# Designing a minibinder against CcmA

The target is cell shape determination protein CcmA from Candidatus Nealsonbacteria.

Target sequence: MPNISEEILTSKDIEKELETASEENREANFSNKIIQEINLSDRTINTGLTFAGAKILGPAYFSRAVINGNLNFEGATINTSLYLGEGTIKGELNCRGASIGEVLNLIGIIVEKNVNLEEAKIKGFLSLNKADIKGNVNSKKIVIQDSKSTTGIIRGDVYFQETKVKESVDFEEAYIDGLISFQKATIGGFLNLTNTDINDFLVLKDAVIKGEVKLEGLRCKEKIS

Starting binder: MTIDEFLDRMSDLDEEFNERMGEINRTGDFESDGPDSGRSLLKALTEEFNKAFDDIYDEFYSS

Backbone model:
């Protein structure tokens, strides 16, 4: 529904809040805002950032960004993709309940604490290839689905290839249209796939999982070890 | 194509995509909207890589 008082934030608006939040030594706050697009690639942000409940109409780029706090997308909608490749988040990455219309790309990211993707919905793929997560990855009830468009299909896959997770990875009750690969991953705690629904392959080849691997109720086409 | 080869090719393509995307983000013109703008170059790159991903999928699942 259109609202005359609602503004779509631009790069200028983002820069103003980043400056103000830094001066006030507080988290930059974009909660419940409508944002055209985000490009904070190669930036060092002195505070955390929250986009909780925000509606981001275009792509969000944080490639190689350094966030000196939490990065929060809880309940946010990103119409296309979120790119956090090779970035560093000194706090937690929170995408609980977020909706991402294409890709969540976390290739090579360093997250100093937890990654929360509980109940997130991604219509494309999730990649944590070569990421280094110092806490847990919580993906309980995550939904990963194929995206169909006139320019092609983005398959609903999950990639943890060569990923390092210091603690546990949890996909309990997740739904994945495609495959999930932990090939060459190292997981310091448990891997929970209890009641996980994977329409294609589960790949565990060369994975090192130091805790329990929980597979009760798992449904997949084939498990590849 | 084996599952190992498929996963390797997907990983390599993902890495190349992120490298080229990063270059555009670092050097592109985001103040304009012309065909050589950063925004237009990122859109074109994304379309190129979506097709390349789809081509790899087609090869794997047709074999």

All structures and changes in binding described here are computed predictions rather than measurements.

## Round 1: D4Y, L7F, T46S

What happens with D4Y and L7F in the binder's first helix and T46S in its second?

Result: Predicted binding is greatly reduced. D4 originally makes a salt bridge with target K205 and a hydrogen bond to Q183, L7 rests against target Q161, S181 and V203, and T46 grazes target Y83. The variant cannot be placed reliably. Lost charge pairing or crowding by the rings could be responsible, but no swap is isolated.

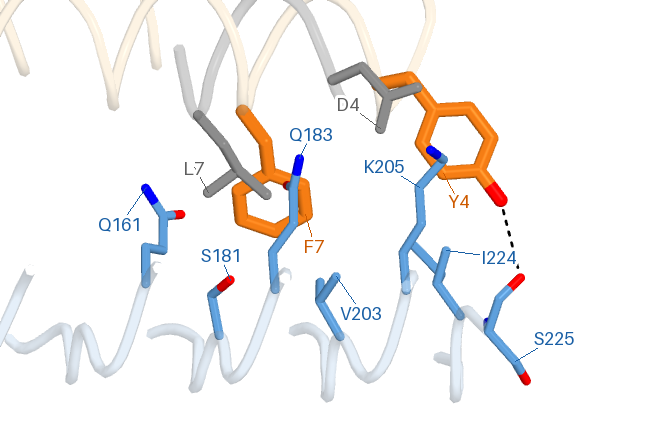
L7F and D4Y near target Q161, Q183, V203 and K205, with old side chains gray, new ones orange and target residues blue. Throughout, dashed lines are the polar contacts of just the one model drawn; only those that persist from model to model count as bonds in the text.

## Round 2: T46V

How does T46V, trading a hydroxyl for a methyl in helix 2, fare?

Result: It comes out behind the starting design in the prediction. Valine brushes target Y83, as threonine does, and also target Y61. Elsewhere, binder D14 loses its hydrogen bond to target N105, and binder N18 and N25 lose packing, so the cost may be indirect.

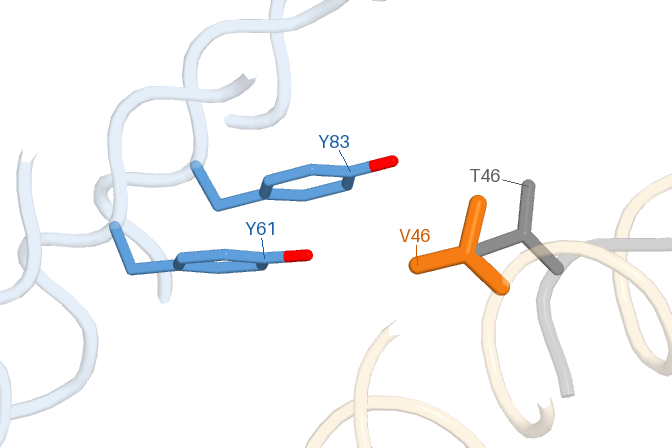
T46V beside target Y61 and Y83.

## Round 3: L42F

What does an aromatic ring in helix 2, from L42F, do?

Result: It is expected to hurt greatly. Leucine lies against target Y61, whereas phenylalanine leaves the binder without a dependable pose. The site may need leucine's shape as well as its hydrophobicity.

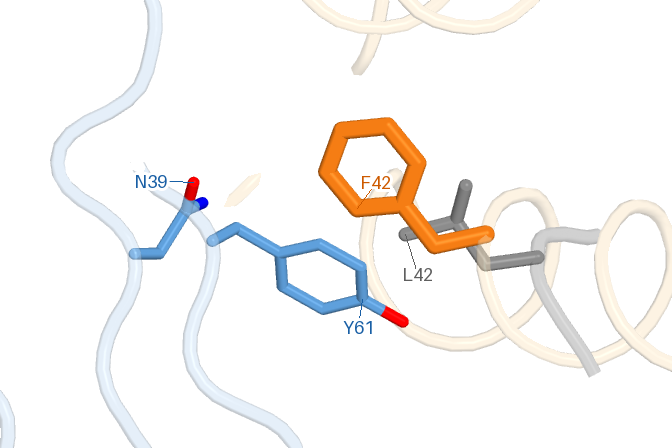
L42F with target N39 and Y61.

## Round 4: N25R

How does N25R, late in helix 1, compare?

Result: The swap is computed to be strongly unfavorable. Asparagine hydrogen-bonds to target N39 and nestles against target S41 and Y61. Arginine yields no trustworthy complex, perhaps because it is too long for this polar niche.

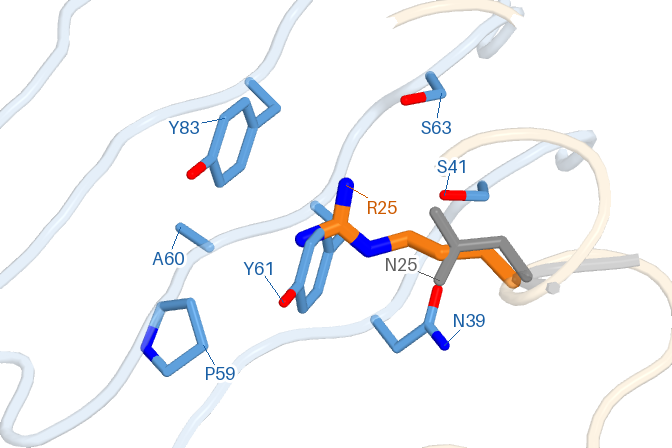
N25R, laid onto the earlier design's pose, near target N39, S41 and Y61.

## Round 5: Y61R

What follows from Y61R, near the end of the binder's second helix?

Result: Predicted binding is reduced. Tyrosine's hydrogen bond to target D200 becomes a salt bridge, and arginine also meets target F201, but it brings positive charge near target K221. Binder D54 and D58 gain salt bridges to target R155, while binder D14 and Y57 lose hydrogen bonds to target N105 and D157. Repulsion and lost contacts may outweigh the new ion pairs.

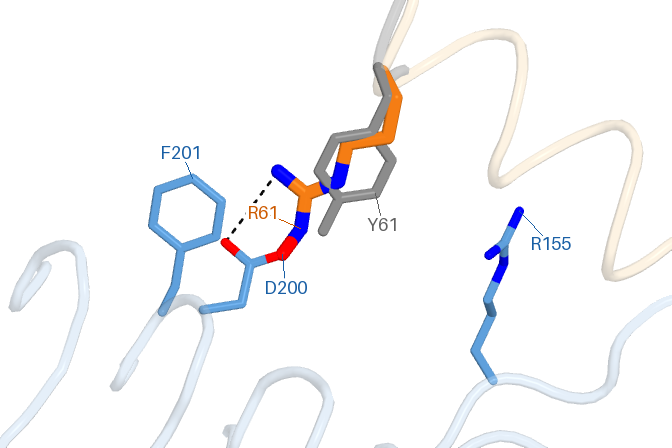
Binder Y61R with target R155, D200 and F201.

## Round 6: G22A

What is the effect of adding a methyl to helix 1 with G22A?

Result: Predicted binding is improved, and this becomes the best design so far. Glycine has no lasting target contact, while alanine lightly touches target D42, S63 and R64, and binder N25 gains packing against target N39. Alanine may fill a small gap, and it also favors a helix more than glycine does.

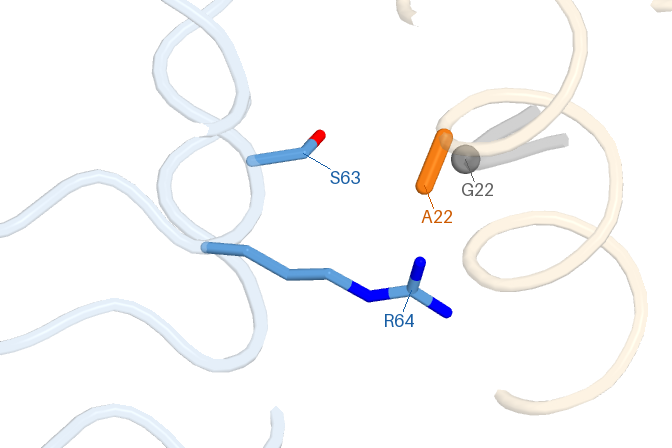
G22A beside target S63 and R64.

## Round 7: L42M

With A22 in place, how does the more flexible L42M do?

Result: It comes out far behind in the prediction. Methionine keeps leucine's contact with target Y61 and reaches target N39. Binder N25 gains a hydrogen bond to the backbone of target S41 but stops packing against target N39 and Y61, and binder M21 loses target Y83. Methionine seems to unsettle its neighbors.

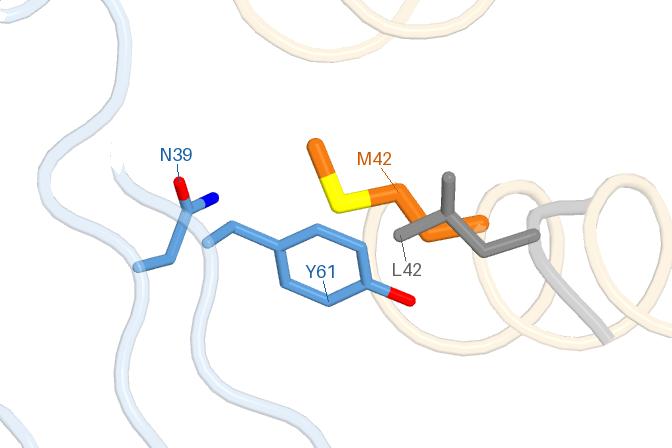
L42M with target N39 and Y61.

## Round 8: I3Q, D8N, D14L

What do I3Q, D8N and D14L do together in helix 1?

Result: They are expected to hurt severely. Beforehand, I3 leans on target I224, D8 skims target Q183, and D14 hydrogen-bonds to target N105 and S127. Afterward, no reliable binding arrangement emerges. Leucine cannot supply those hydrogen bonds and glutamine is a poorer hydrophobic partner, though the blame cannot be apportioned.

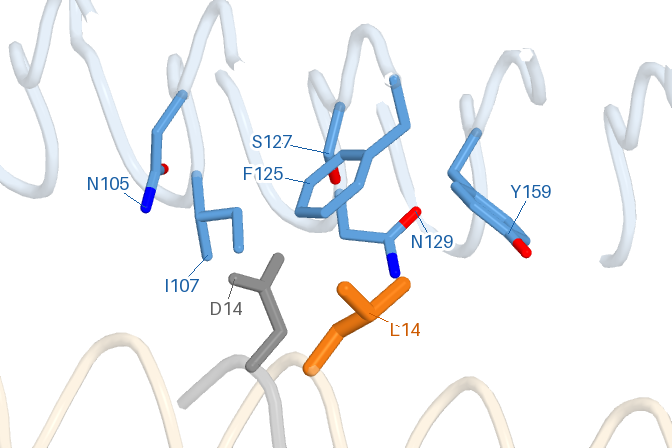
D14L among target N105, I107 and S127.

## Round 9: M10F

How does helix 1 take to the ring of M10F?

Result: The swap is computed to be favorable and joins G22A in the best design so far. Methionine only grazes target Y159, whereas phenylalanine packs against both target F125 and Y159. Binder S11 also gains a hydrogen bond to target Q161. A broad, rigid ring plausibly covers this aromatic patch better.

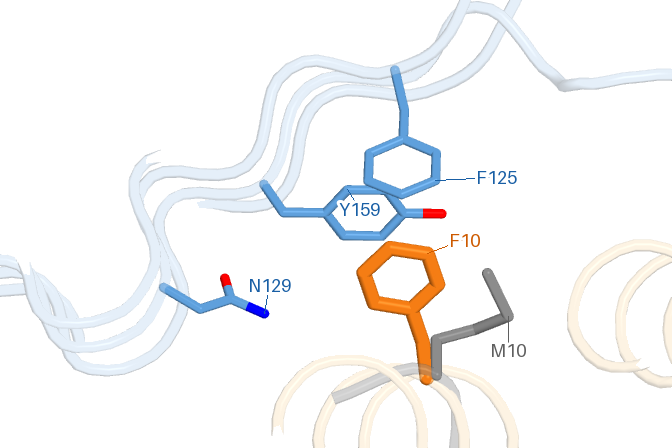
M10F with target F125, N129 and Y159.

## Round 10: M21Y

What about a ring farther along that helix, with M21Y?

Result: Predicted binding is sharply reduced. Methionine and tyrosine both sit against target Y61 and Y83, so the contacts do not explain the drop.

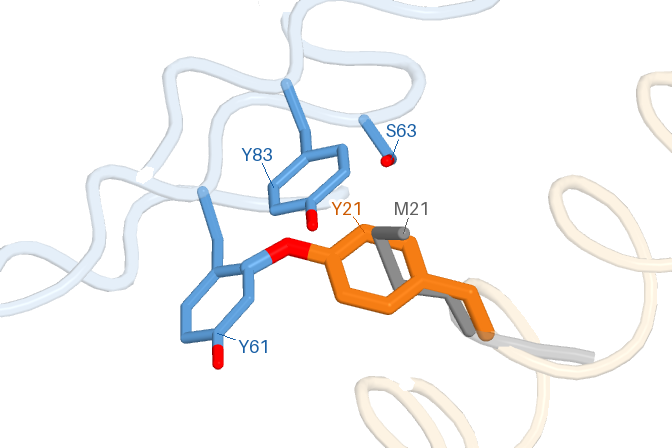
M21Y near target Y61, S63 and Y83.

## Round 11: F10T

How does the small, polar side chain of F10T compare?

Result: It falls far behind in the prediction. Packing against target F125 and Y159 dwindles to a faint touch on the latter. Binder S11 loses its hydrogen bond, and binder Y61 its packing against target D200. This supports the inference that the patch needs a large nonpolar surface.

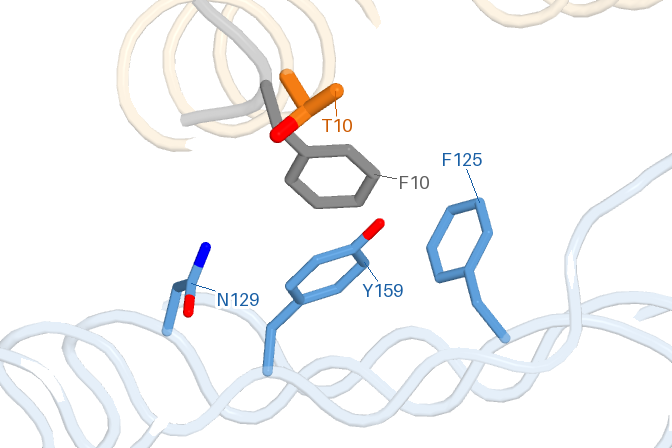
F10T with target F125, N129 and Y159.

## Round 12: D14E

What happens when D14E lengthens an acidic side chain in helix 1?

Result: The swap is expected to hurt. Glutamate retains the contacts with target I107 and S127 but hydrogen-bonds to N129 instead of N105. Binder N18 picks up target N105, while binder L7 loses target V203 and binder N25 its bond to target N39. With charge unchanged, aspartate's shorter reach appears to matter.

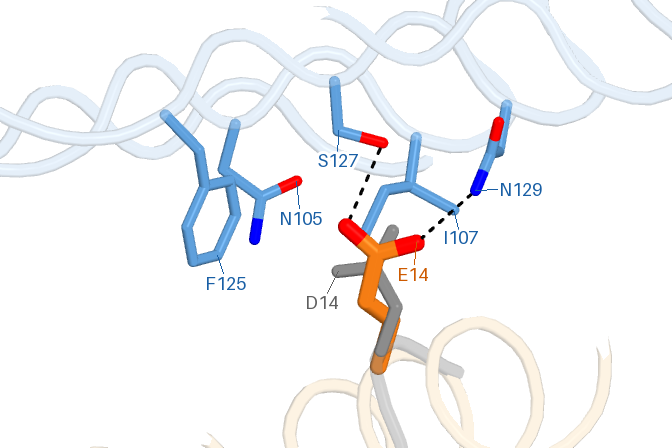
D14E among target N105, I107, S127 and N129.

## Round 13: S11Q, N18L, R26G

How do S11Q, N18L and R26G, all in helix 1, fare together?

Result: The set is computed to be highly unfavorable. Q11 keeps serine's hydrogen bond to target Q161 and adds E162. L18 extends asparagine's packing from target I107 to G85 and E86, and G26 removes a positive charge near target R64. These apparent gains leave the outcome unexplained. Glycine might weaken the helix, but it is not tested alone.

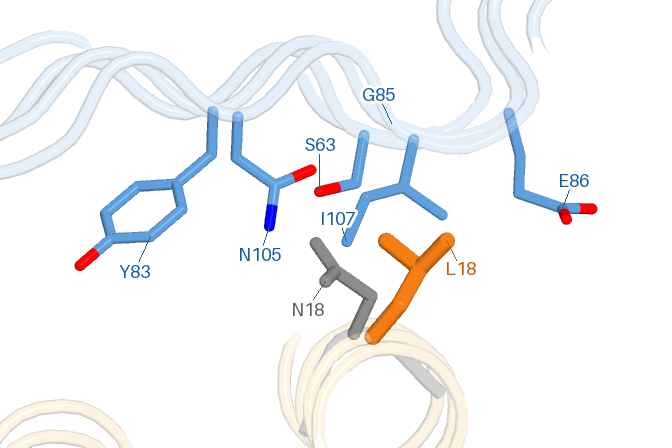
N18L near target G85, E86 and I107.

## Round 14: R26Q

What does removing that charge with R26Q do?

Result: Predicted binding is essentially unchanged, and R26 stays. Arginine lies near the like-charged target R64, while glutamine just brushes target D42 and R64. The repulsion seems to cost little, perhaps because water screens it.

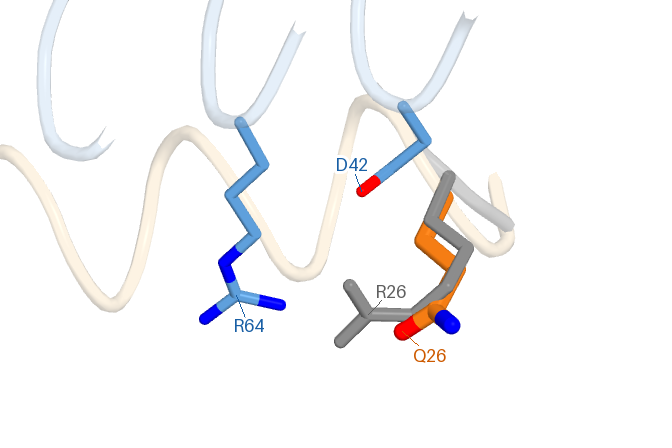
R26Q beside target D42 and R64.

## Round 15: R39Q

And the same exchange in helix 2, R39Q?

Result: This one is expected to hurt greatly. Arginine forms a salt bridge with target E37, but glutamine finds no steady partner. Binder S11 and N25 also lose hydrogen bonds to target Q161 and N39. The ion pair may help hold the whole binder in position.

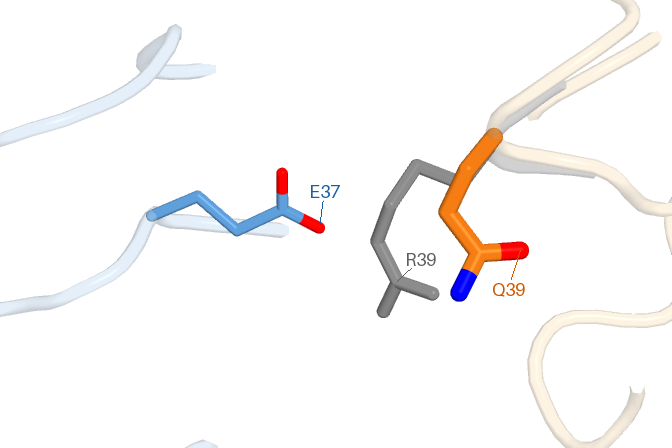
R39Q with target E37.

## Round 16: S11A

What comes of removing a helix 1 hydroxyl with S11A?

Result: The prediction is about level, and S11 is retained. Serine's hydrogen bond to target Q161 gives way to glancing contact with target N129 and Q161. Either the bond is worth little, or alanine's helix preference may offset its loss.

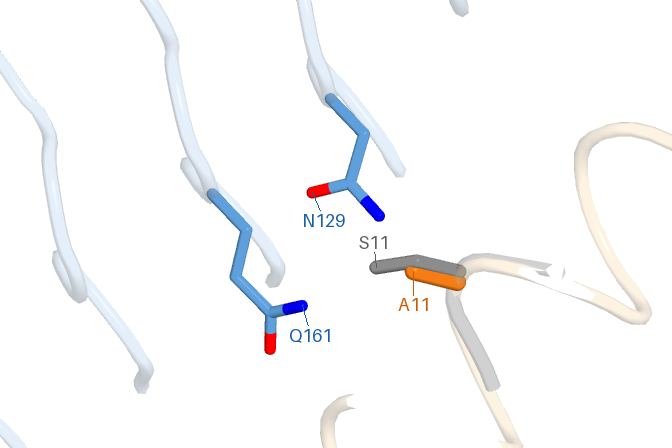
S11A near target N129 and Q161.

## Round 17: L42Y

How does L42Y, a ring bearing a hydroxyl, do in helix 2?

Result: Predicted binding is greatly reduced. Tyrosine rests against target Y61 as leucine does, and binder N50 gains contact with target I154, so the contacts offer no clear cause. Alongside L42F and L42M, it suggests a preference for leucine's compact, branched shape.

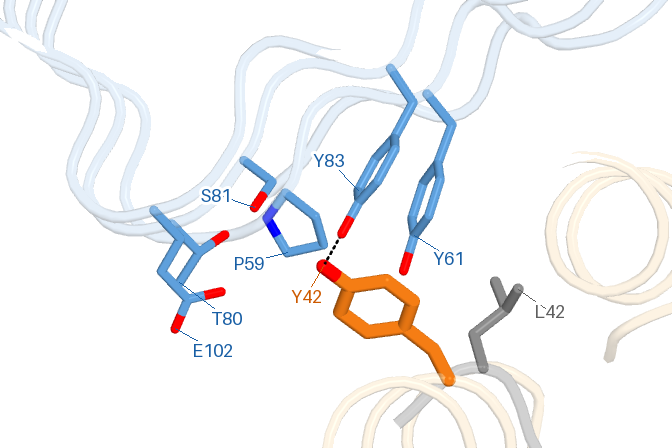
L42Y near target P59, Y61 and Y83.

## Round 18: E47L, D54S, Y57F

What do E47L, D54S and Y57F do together in helix 2?

Result: They come out ahead in the prediction and are all kept. E47's packing against target T151 loosens to a light touch with leucine. Where D54 only skims the target, S54 packs against target G152 and hydrogen-bonds to the backbone of I153. F57 keeps tyrosine's contact with target R155 and adds I154. Binder Y61 trades its hydrogen bond to target D200 for one to D157. A smaller residue and a less polar ring may seat the helix closer to this target strand, though no swap can be credited individually.

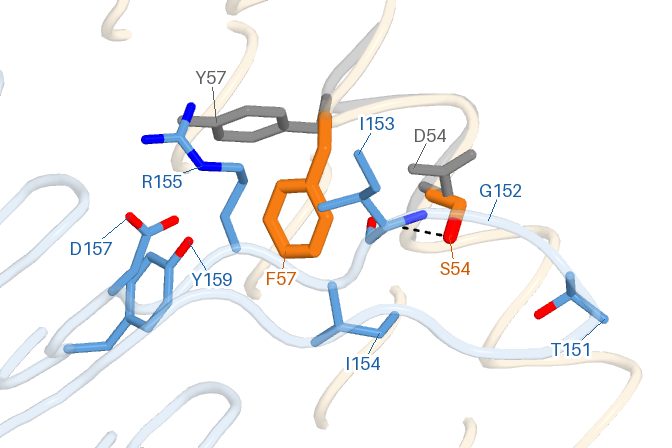
Y57F and D54S along target G152, I153, I154 and R155.

## The final design

The best design overall carries M10F, G22A, E47L, D54S and Y57F. Its predicted binding is greatly improved over the start, and its interface is modelled with confidence.

Final binder: MTIDEFLDRFSDLDEEFNERMAEINRTGDFESDGPDSGRSLLKALTLEFNKAFSDIFDEFYSS

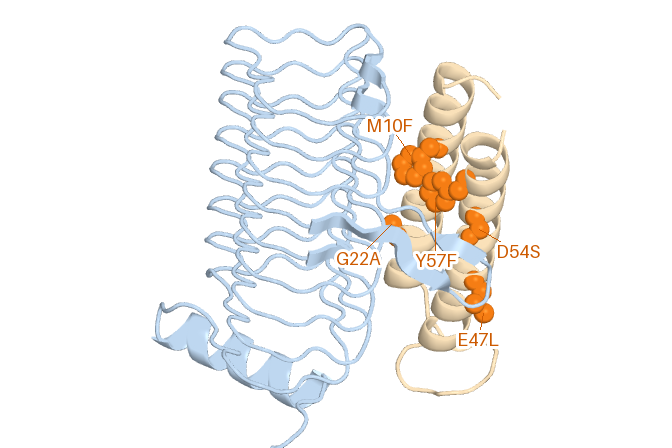
The final complex, with the target pale blue, the binder pale orange and side chains that differ from the start as orange spheres.

## What this target wants from a binder

The predictions favor well-fitted nonpolar side chains on the target's aromatic residues: phenylalanine at binder position 10 against target F125 and Y159, methionine at 21 against target Y61 and Y83, and leucine at 42 against target Y61. They also prefer alanine to glycine at 22.

The favored polar anchors are binder D14 for target N105 and S127, binder N25 for target N39 and S41, binder R39 for target E37, and binder Y61 near target D157 and D200. Binder L47, S54 and F57 are favored as a group. Binder I3 and L7 supply nonpolar packing and D4 pairs with target K205, though these are tested only alongside other swaps. Binder positions 11 and 26 tolerate alanine and glutamine, respectively.

On the binder, the predictions argue against threonine at 10, glutamate at 14, tyrosine at 21, arginine at 25 or 61, losing the charge at 39, a ring or methionine at 42, and valine at 46. Added contacts alone are a poor guide, since several variants gain them while predicted binding falls.